# Fitting a helical minibinder to a cyanobacterial nucleotidyltransferase

The surface this binder covered was mostly one helix, with a hydrophobic patch flanked by charged side chains, and a neighboring stretch bearing a tryptophan and a proline. It belonged to a nucleotidyltransferase family protein from Cyanobacteriota.

Target sequence: MEASAQSLAHRDKVLAQLSQLKRTLAEQYAVDQIGIFGSVARGNVHAESDIDVVVHMQPDMLKRACLKAELETIFGCPVDVVRYWDGMNPYLKRRIDLEAVYV

Starting 84-residue minibinder: SSLFEALANTMSKSLPTLTAGKKFYREQRARIERMKARGDPPEFVAQAERELARFGKRLAAFFARVEVFARKHFPGALPLVYQD

Modelled complex:
């Protein structure tokens, strides 16, 4: 229970930091929406776990690579940045649809 | 002097971008190999390979621009441009 409460506090802190960055990231990387999914979003892990980030943006792997690197610097842990689009892997798409928390 | 500052700012943005791009390319290459190893459907593997190929072409073009710029204005930065 305490570990679960700590995991939810970690999630909320990540969301708060991401929310503070939202305008800058939208301008710099042309991101329409940004959120988290996976274990951090579910509240299943404590600090320093990998963060799964979902973005709605036009396809641009270089911008995505730079966004990933910037978020890793900010959060101090590995970050995976996934672009959401209609033709993506349908298993992954469904998981994001169920789990994502957008800021 | 202000021209030098503008050129230096360009280089200070370009090198981290190139570094992030090279790292991301390697990571996506490894991800594709893992998809193959676990038997993911061929259509998803093929899609990932096409996307990585397009990114690779864009990254190579960016590398060439950074190399030309560094050679012209900051030759001391060339080792960092070539760094893997």
């Amino acid at each position: 229970m305490e570990a679960s409460a700590q995991s939810l506090a970690h999630r909320d802190k990540v969301l708060a930091q991401l929310s503070q960055l939202k305008r800058t990231l939208a301008e710099q990387y042309a991101v329409d929406q940004i959120g988290i999914f996976g274990s951090v979003a579910r509240g299943n892990v404590h600090a320093e776990s990998d963060i799964d980030v979902v973005v709605h943006m036009q396809p641009d792997m270089l911008k995505r690579a730079c966004l990933k690197a910037e978020l890793e610097t900010i959060f101090g842990c590995p970050v995976d940045v996934v672009r959401y689009w209609d033709g993506m892997n349908p298993y992954l798409k469904r998981r994001i649809d169920l789990e994502a928390v957008y800021v | 002097s202000s021209l030098f500052e503008a050129l230096a700012n360009t280089m200070s943005k370009s090198l981290p971008t190139l570094t992030a791009g090279k790292k991301f390319y390697r990571e996506q290459r490894a991800r594709i190999e893992r998809m193959k190893a676990r038997g993911d459907p061929p259509e998803f593997v093929a899609q990932a390979e096409r996307e990585l190929a397009r990114f690779g072409k864009r990254l190579a073009a960016f590398f060439a621009r950074v190399e030309v710029f560094a050679r012209k204005h900051f030759p001391g930065a060339l080792p960092l441009v070539y760094q893997d």

All structures and outcomes here were computed rather than measured, so real binding may differ. In each round, a script made substitutions in the best design so far, called the reference.

## The hydrophobic patch and its charged borders

Round 1 combined A20M, F55M and R58W. On the binder's first helix, A20 rested against target C66. On its second, F55 covered target M61 and L62, and R58 formed a salt bridge with target D60. This form was predicted to perform far worse than the reference, and it could not be placed reliably on the target. Crowding at position 20 or the missing charge pair may have contributed.

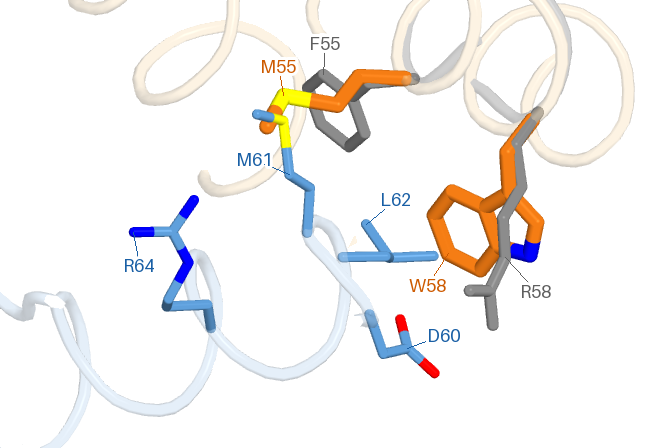
R58W and F55M overlaid on the earlier pose near target D60, M61, L62 and R64, with old side chains gray, new ones orange and target residues blue. Throughout, dashed lines are the polar contacts of just the one model drawn; the text counts only contacts that most of the models share.

Round 2 tried K23F and E27K. Binder K23 paired with target E72 while lying near the similarly charged target K68, which paired with binder E27. Computed binding was much weaker, with no dependable pose. A likely cause was that neither salt bridge could form, and position 27 could now repel its former partner.

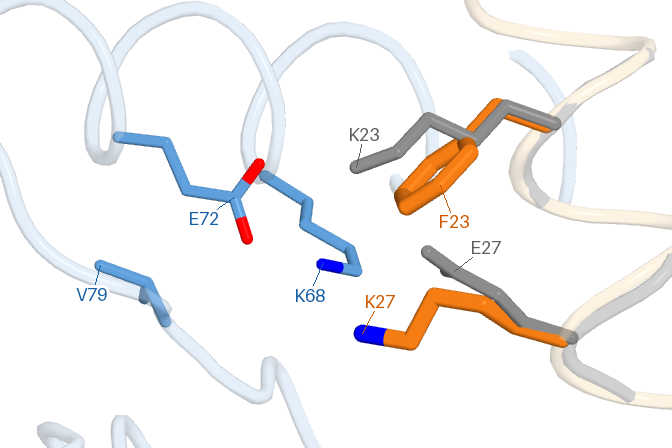
K23F and E27K overlaid on the earlier pose, with target K68, E72 and V79.

Round 3 made E51Y, where the binder's glutamate only grazed target M61 and W85. The variant was a far weaker predicted binder, and its placement was uncertain. Perhaps the ring did not fit, or the negative charge had been useful near target R64.

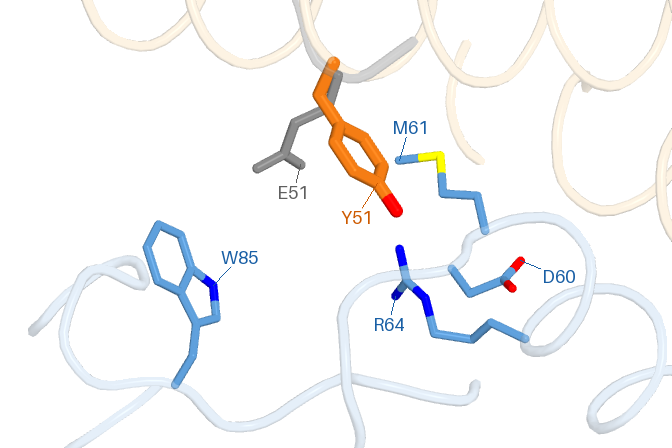
E51Y overlaid on the earlier pose, with target D60, M61, R64 and W85.

## From the binder's N-terminus to the charged edge

Round 4 introduced F4M and L7R early in the first helix, where neither residue had lasting contact with the target. The substitutions enhanced predicted affinity, and this design became the reference. The new side chains made no lasting contact either, leaving the gain unexplained.

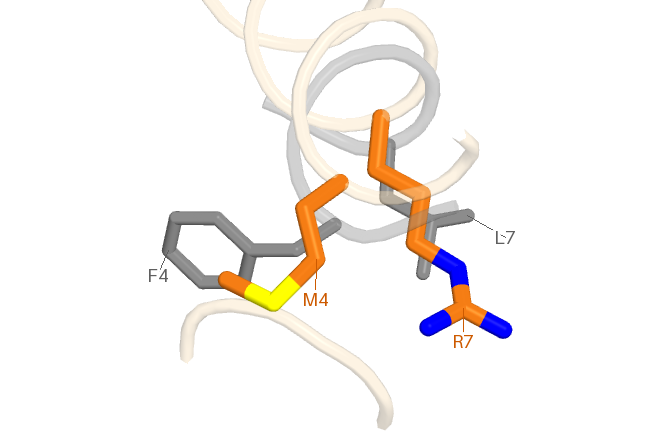
F4M and L7R, with no target residue close enough to draw.

Round 5 paired K23R with A53K. In the current reference, binder K23 lay near target K68 without its earlier salt bridge, and binder A53 had no regular partner. Carrying both changes, the binder was expected to bind better, and both were kept. R23 bridged to target E72, though still near target K68, while K53 gained no partner. Arginine's longer reach and broad charged tip may have suited the glutamate, but its effect was not isolated.

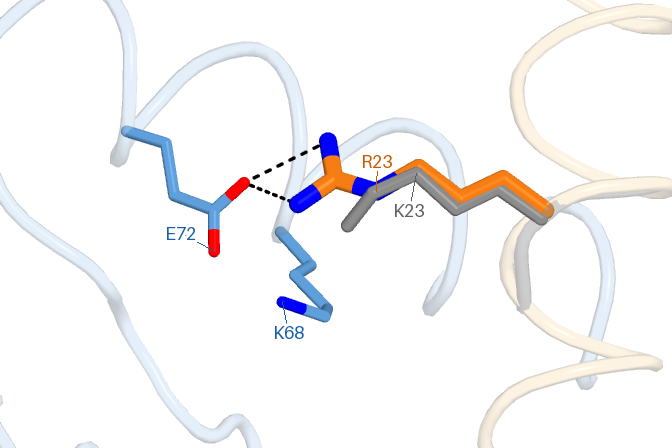
K23R beside target K68 and E72.

## Packing along both binder helices

Round 6 brought F44I, F55L and L59F. Binder F44 lay against target N89 and P90, F55 covered target M61 and L62, and L59 brushed target L62. In the prediction, this form performed far worse and had no clear position on the target. Losing a flat ring against proline, often a favorable pairing, was one possible cause.

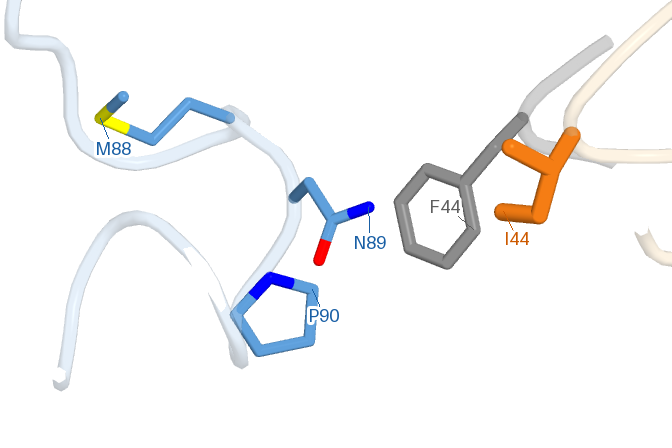
F44I overlaid on the earlier pose, with target M88, N89 and P90.

Round 7 tested F55N alone, replacing the ring over target M61 and L62 with a small amide. Computed binding fell sharply, and no trustworthy pose emerged. This particular reference may have depended on nonpolar packing at that position.

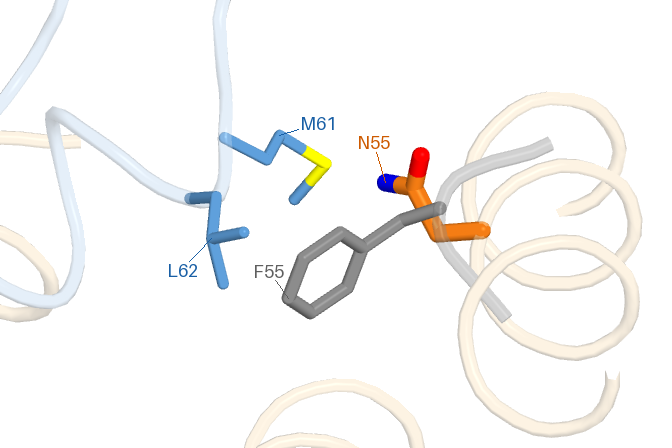
F55N overlaid on the earlier pose, with target M61 and L62.

Round 8 combined A20W, F44V and L59W. Binder A20 nestled against target A65 and C66, F44 met target N89 and P90, and L59 skimmed target L62. The variant was modelled as a much weaker binder, without a settled placement. Tryptophan plausibly overfilled the alanine's space, although either other change could also have hurt.

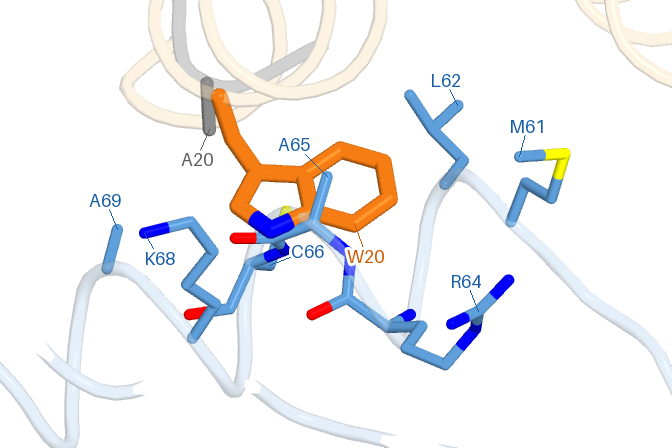
A20W overlaid on the earlier pose, with target residues including L62, A65, C66 and A69.

Round 9 made G21N and F24Y. Binder G21 lightly touched target L62 and A65, while F24 spread across target M61, R64, A65 and K68. The pair greatly reduced predicted affinity and left no reliable contacts to inspect. Both changes added polar atoms where there may have been little room for them.

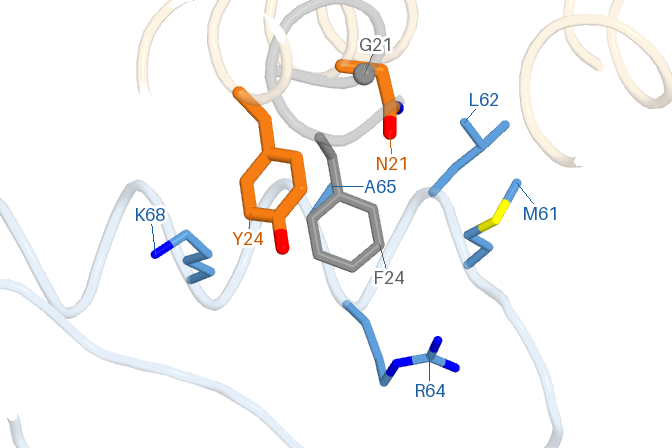
F24Y and G21N with target M61, L62, R64, A65 and K68.

Round 10 tried F55L and R58E, changing the ring over target M61 and L62 and the arginine paired with target D60. With these, the binder was predicted to bind about like the reference, which stayed in place. L55 held only target M61, E58 faced the like charge of target D60, and binder F24 lost target M61. Meanwhile, binder F44 gained target Y91, and binder Q47 hydrogen-bonded to the backbone of target G87, possibly offsetting the losses.

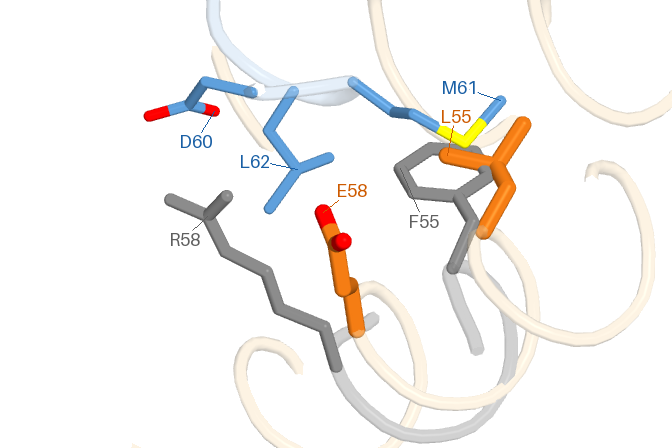
R58E and F55L with target D60, M61 and L62.

## Around the target's tryptophan loop

Round 11 introduced F44Q and Q47Y. Binder F44 had leaned on target N89 and P90, and Q47 on target W85. This form's predicted performance was far below the reference's. Y47 still met target W85, but Q44 only grazed target N89, and binder A20 lost target A65. The missing contact with proline offered a plausible, though not isolated, explanation.

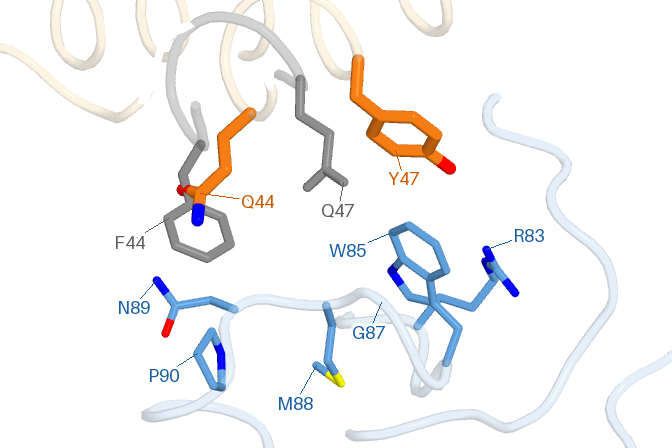
F44Q and Q47Y with target residues including W85, G87, N89 and P90.

Round 12 combined T17H, E27Q and E51L. Binder T17 sat against target L62 and C66, E27 paired with target K68, and E51 just reached target M61 and W85. The computation gave much weaker binding and no convincing pose. Removing two negative charges near target R64 and K68 could have been costly, as could histidine's bulk.

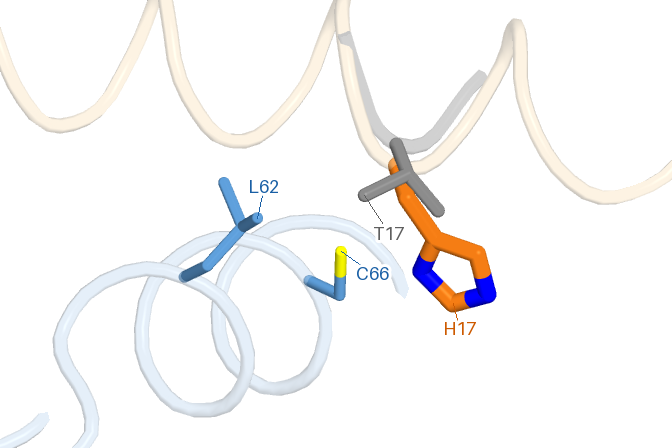
T17H overlaid on the earlier pose, with target L62 and C66.

## The target helix and the binder's surrounding scaffold

Round 13 made P16K, T19N and F55N. Binder P16 and T19 had no consistent target contacts, while F55 covered target M61 and L62. The variant was a stronger predicted binder and became the reference. K16 and N19 found no steady partners, and N55 touched target M61. Binder Q47 gained a hydrogen bond to the target G87 backbone, and binder E51 a salt bridge with target R64. Target M61 lost binder F24 but gained binder R58.

Since F55N alone had fared so badly, its effect apparently depended on its companions. Replacing a helix-disrupting proline might have changed how the binder sat, but P16K and T19N were never separated.

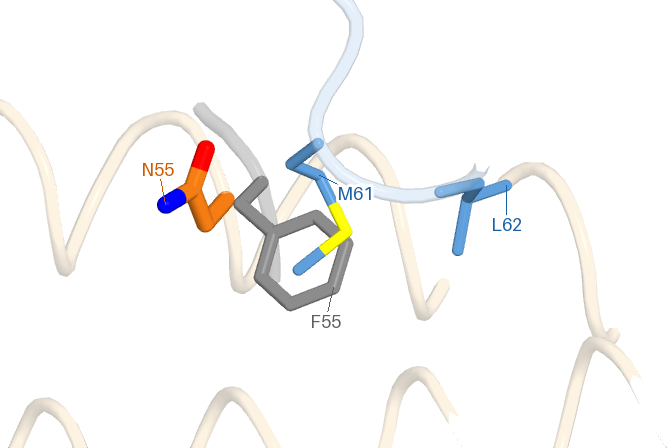
F55N beside target M61 and L62.

Round 14 made V68P in the binder's second helix, where valine had no persistent target contact. The substitution raised predicted affinity and was carried forward. Proline made no such contact either and usually disturbs helices, so the reason remained unclear.

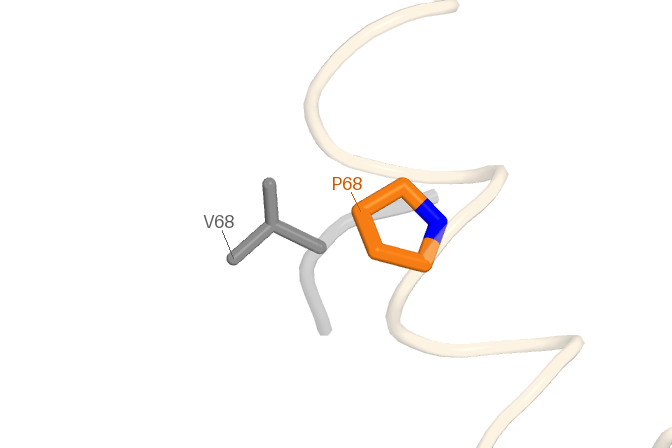
V68P, with no target residue near enough to show.

Round 15 tested R23F, replacing the arginine that paired with target E72 near target K68. Carrying phenylalanine, the binder was expected to bind far worse, and its pose was unresolved. This single change suggested that the site favored a positive partner for the glutamate, despite the nearby lysine.

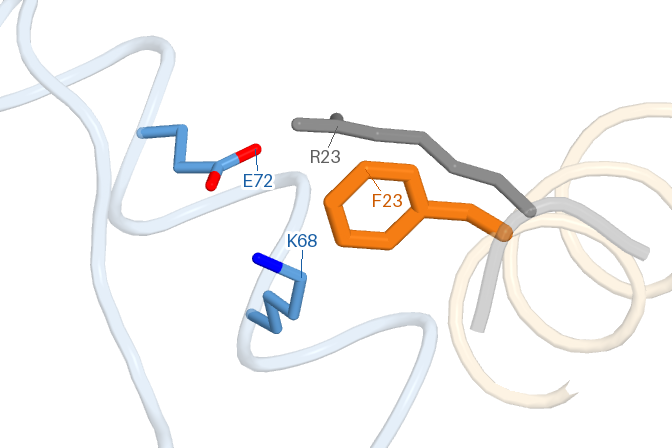
R23F overlaid on the earlier pose, with target K68 and E72.

Round 16 tried F62Y, where the binder's ring rested on target L62. Predicted performance was on a par with the reference, which was retained. Tyrosine kept the same contact, suggesting that its hydroxyl made little difference.

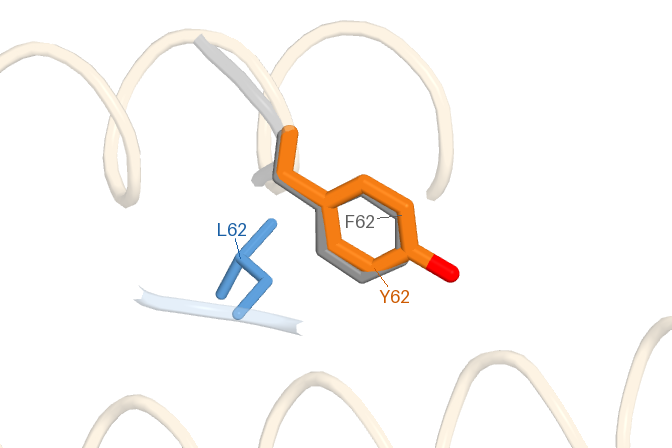
Binder F62Y beside target L62.

## The whole interface

The best design came from round 14 and was predicted to bind far better than the start, with a confidently modelled interface. It carried F4M, L7R, P16K, T19N, K23R, A53K, F55N and V68P.

Final sequence: SSLMEARANTMSKSLKTLNAGKRFYREQRARIERMKARGDPPEFVAQAERELKRNGKRLAAFFARVEPFARKHFPGALPLVYQD

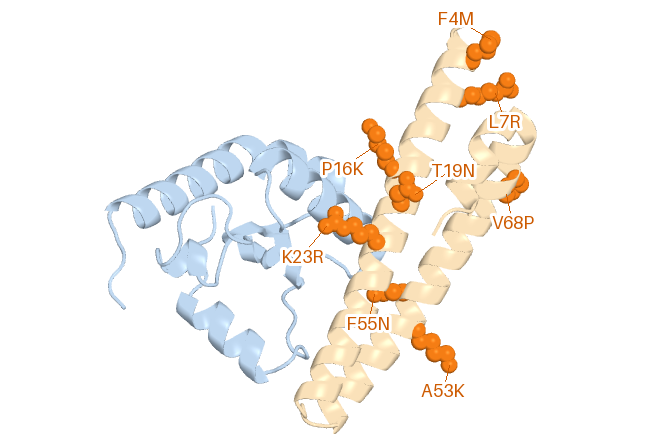
The final complex, with the target pale blue, the binder pale orange and side chains that differ from the start as orange spheres.

On the binder's first helix, the predictions favored compact T17 and A20 against target L62, A65 and C66, with F24 lying across target R64, A65 and K68. Around them they favored complementary charges: binder R23, E27, R31 and E51 paired with target E72, K68, D80 and R64, respectively.

On the second helix, they favored aromatic F44 against target N89, P90 and Y91, and a hydrogen bond from Q47 to the target G87 backbone. Binder N55, R58 and F62 together covered target M61 and L62. Position 62 accepted either ring tried, whereas asparagine at 55 was favored only alongside P16K and T19N.

The clearest changes to avoid were aromatic replacements for the charges at binder positions 23 and 51. The predictions also disfavored enlarging binder residues 17, 20, 21 or 24, removing the acid at 27, and losing the ring at 44, although those warnings all came from combined substitutions.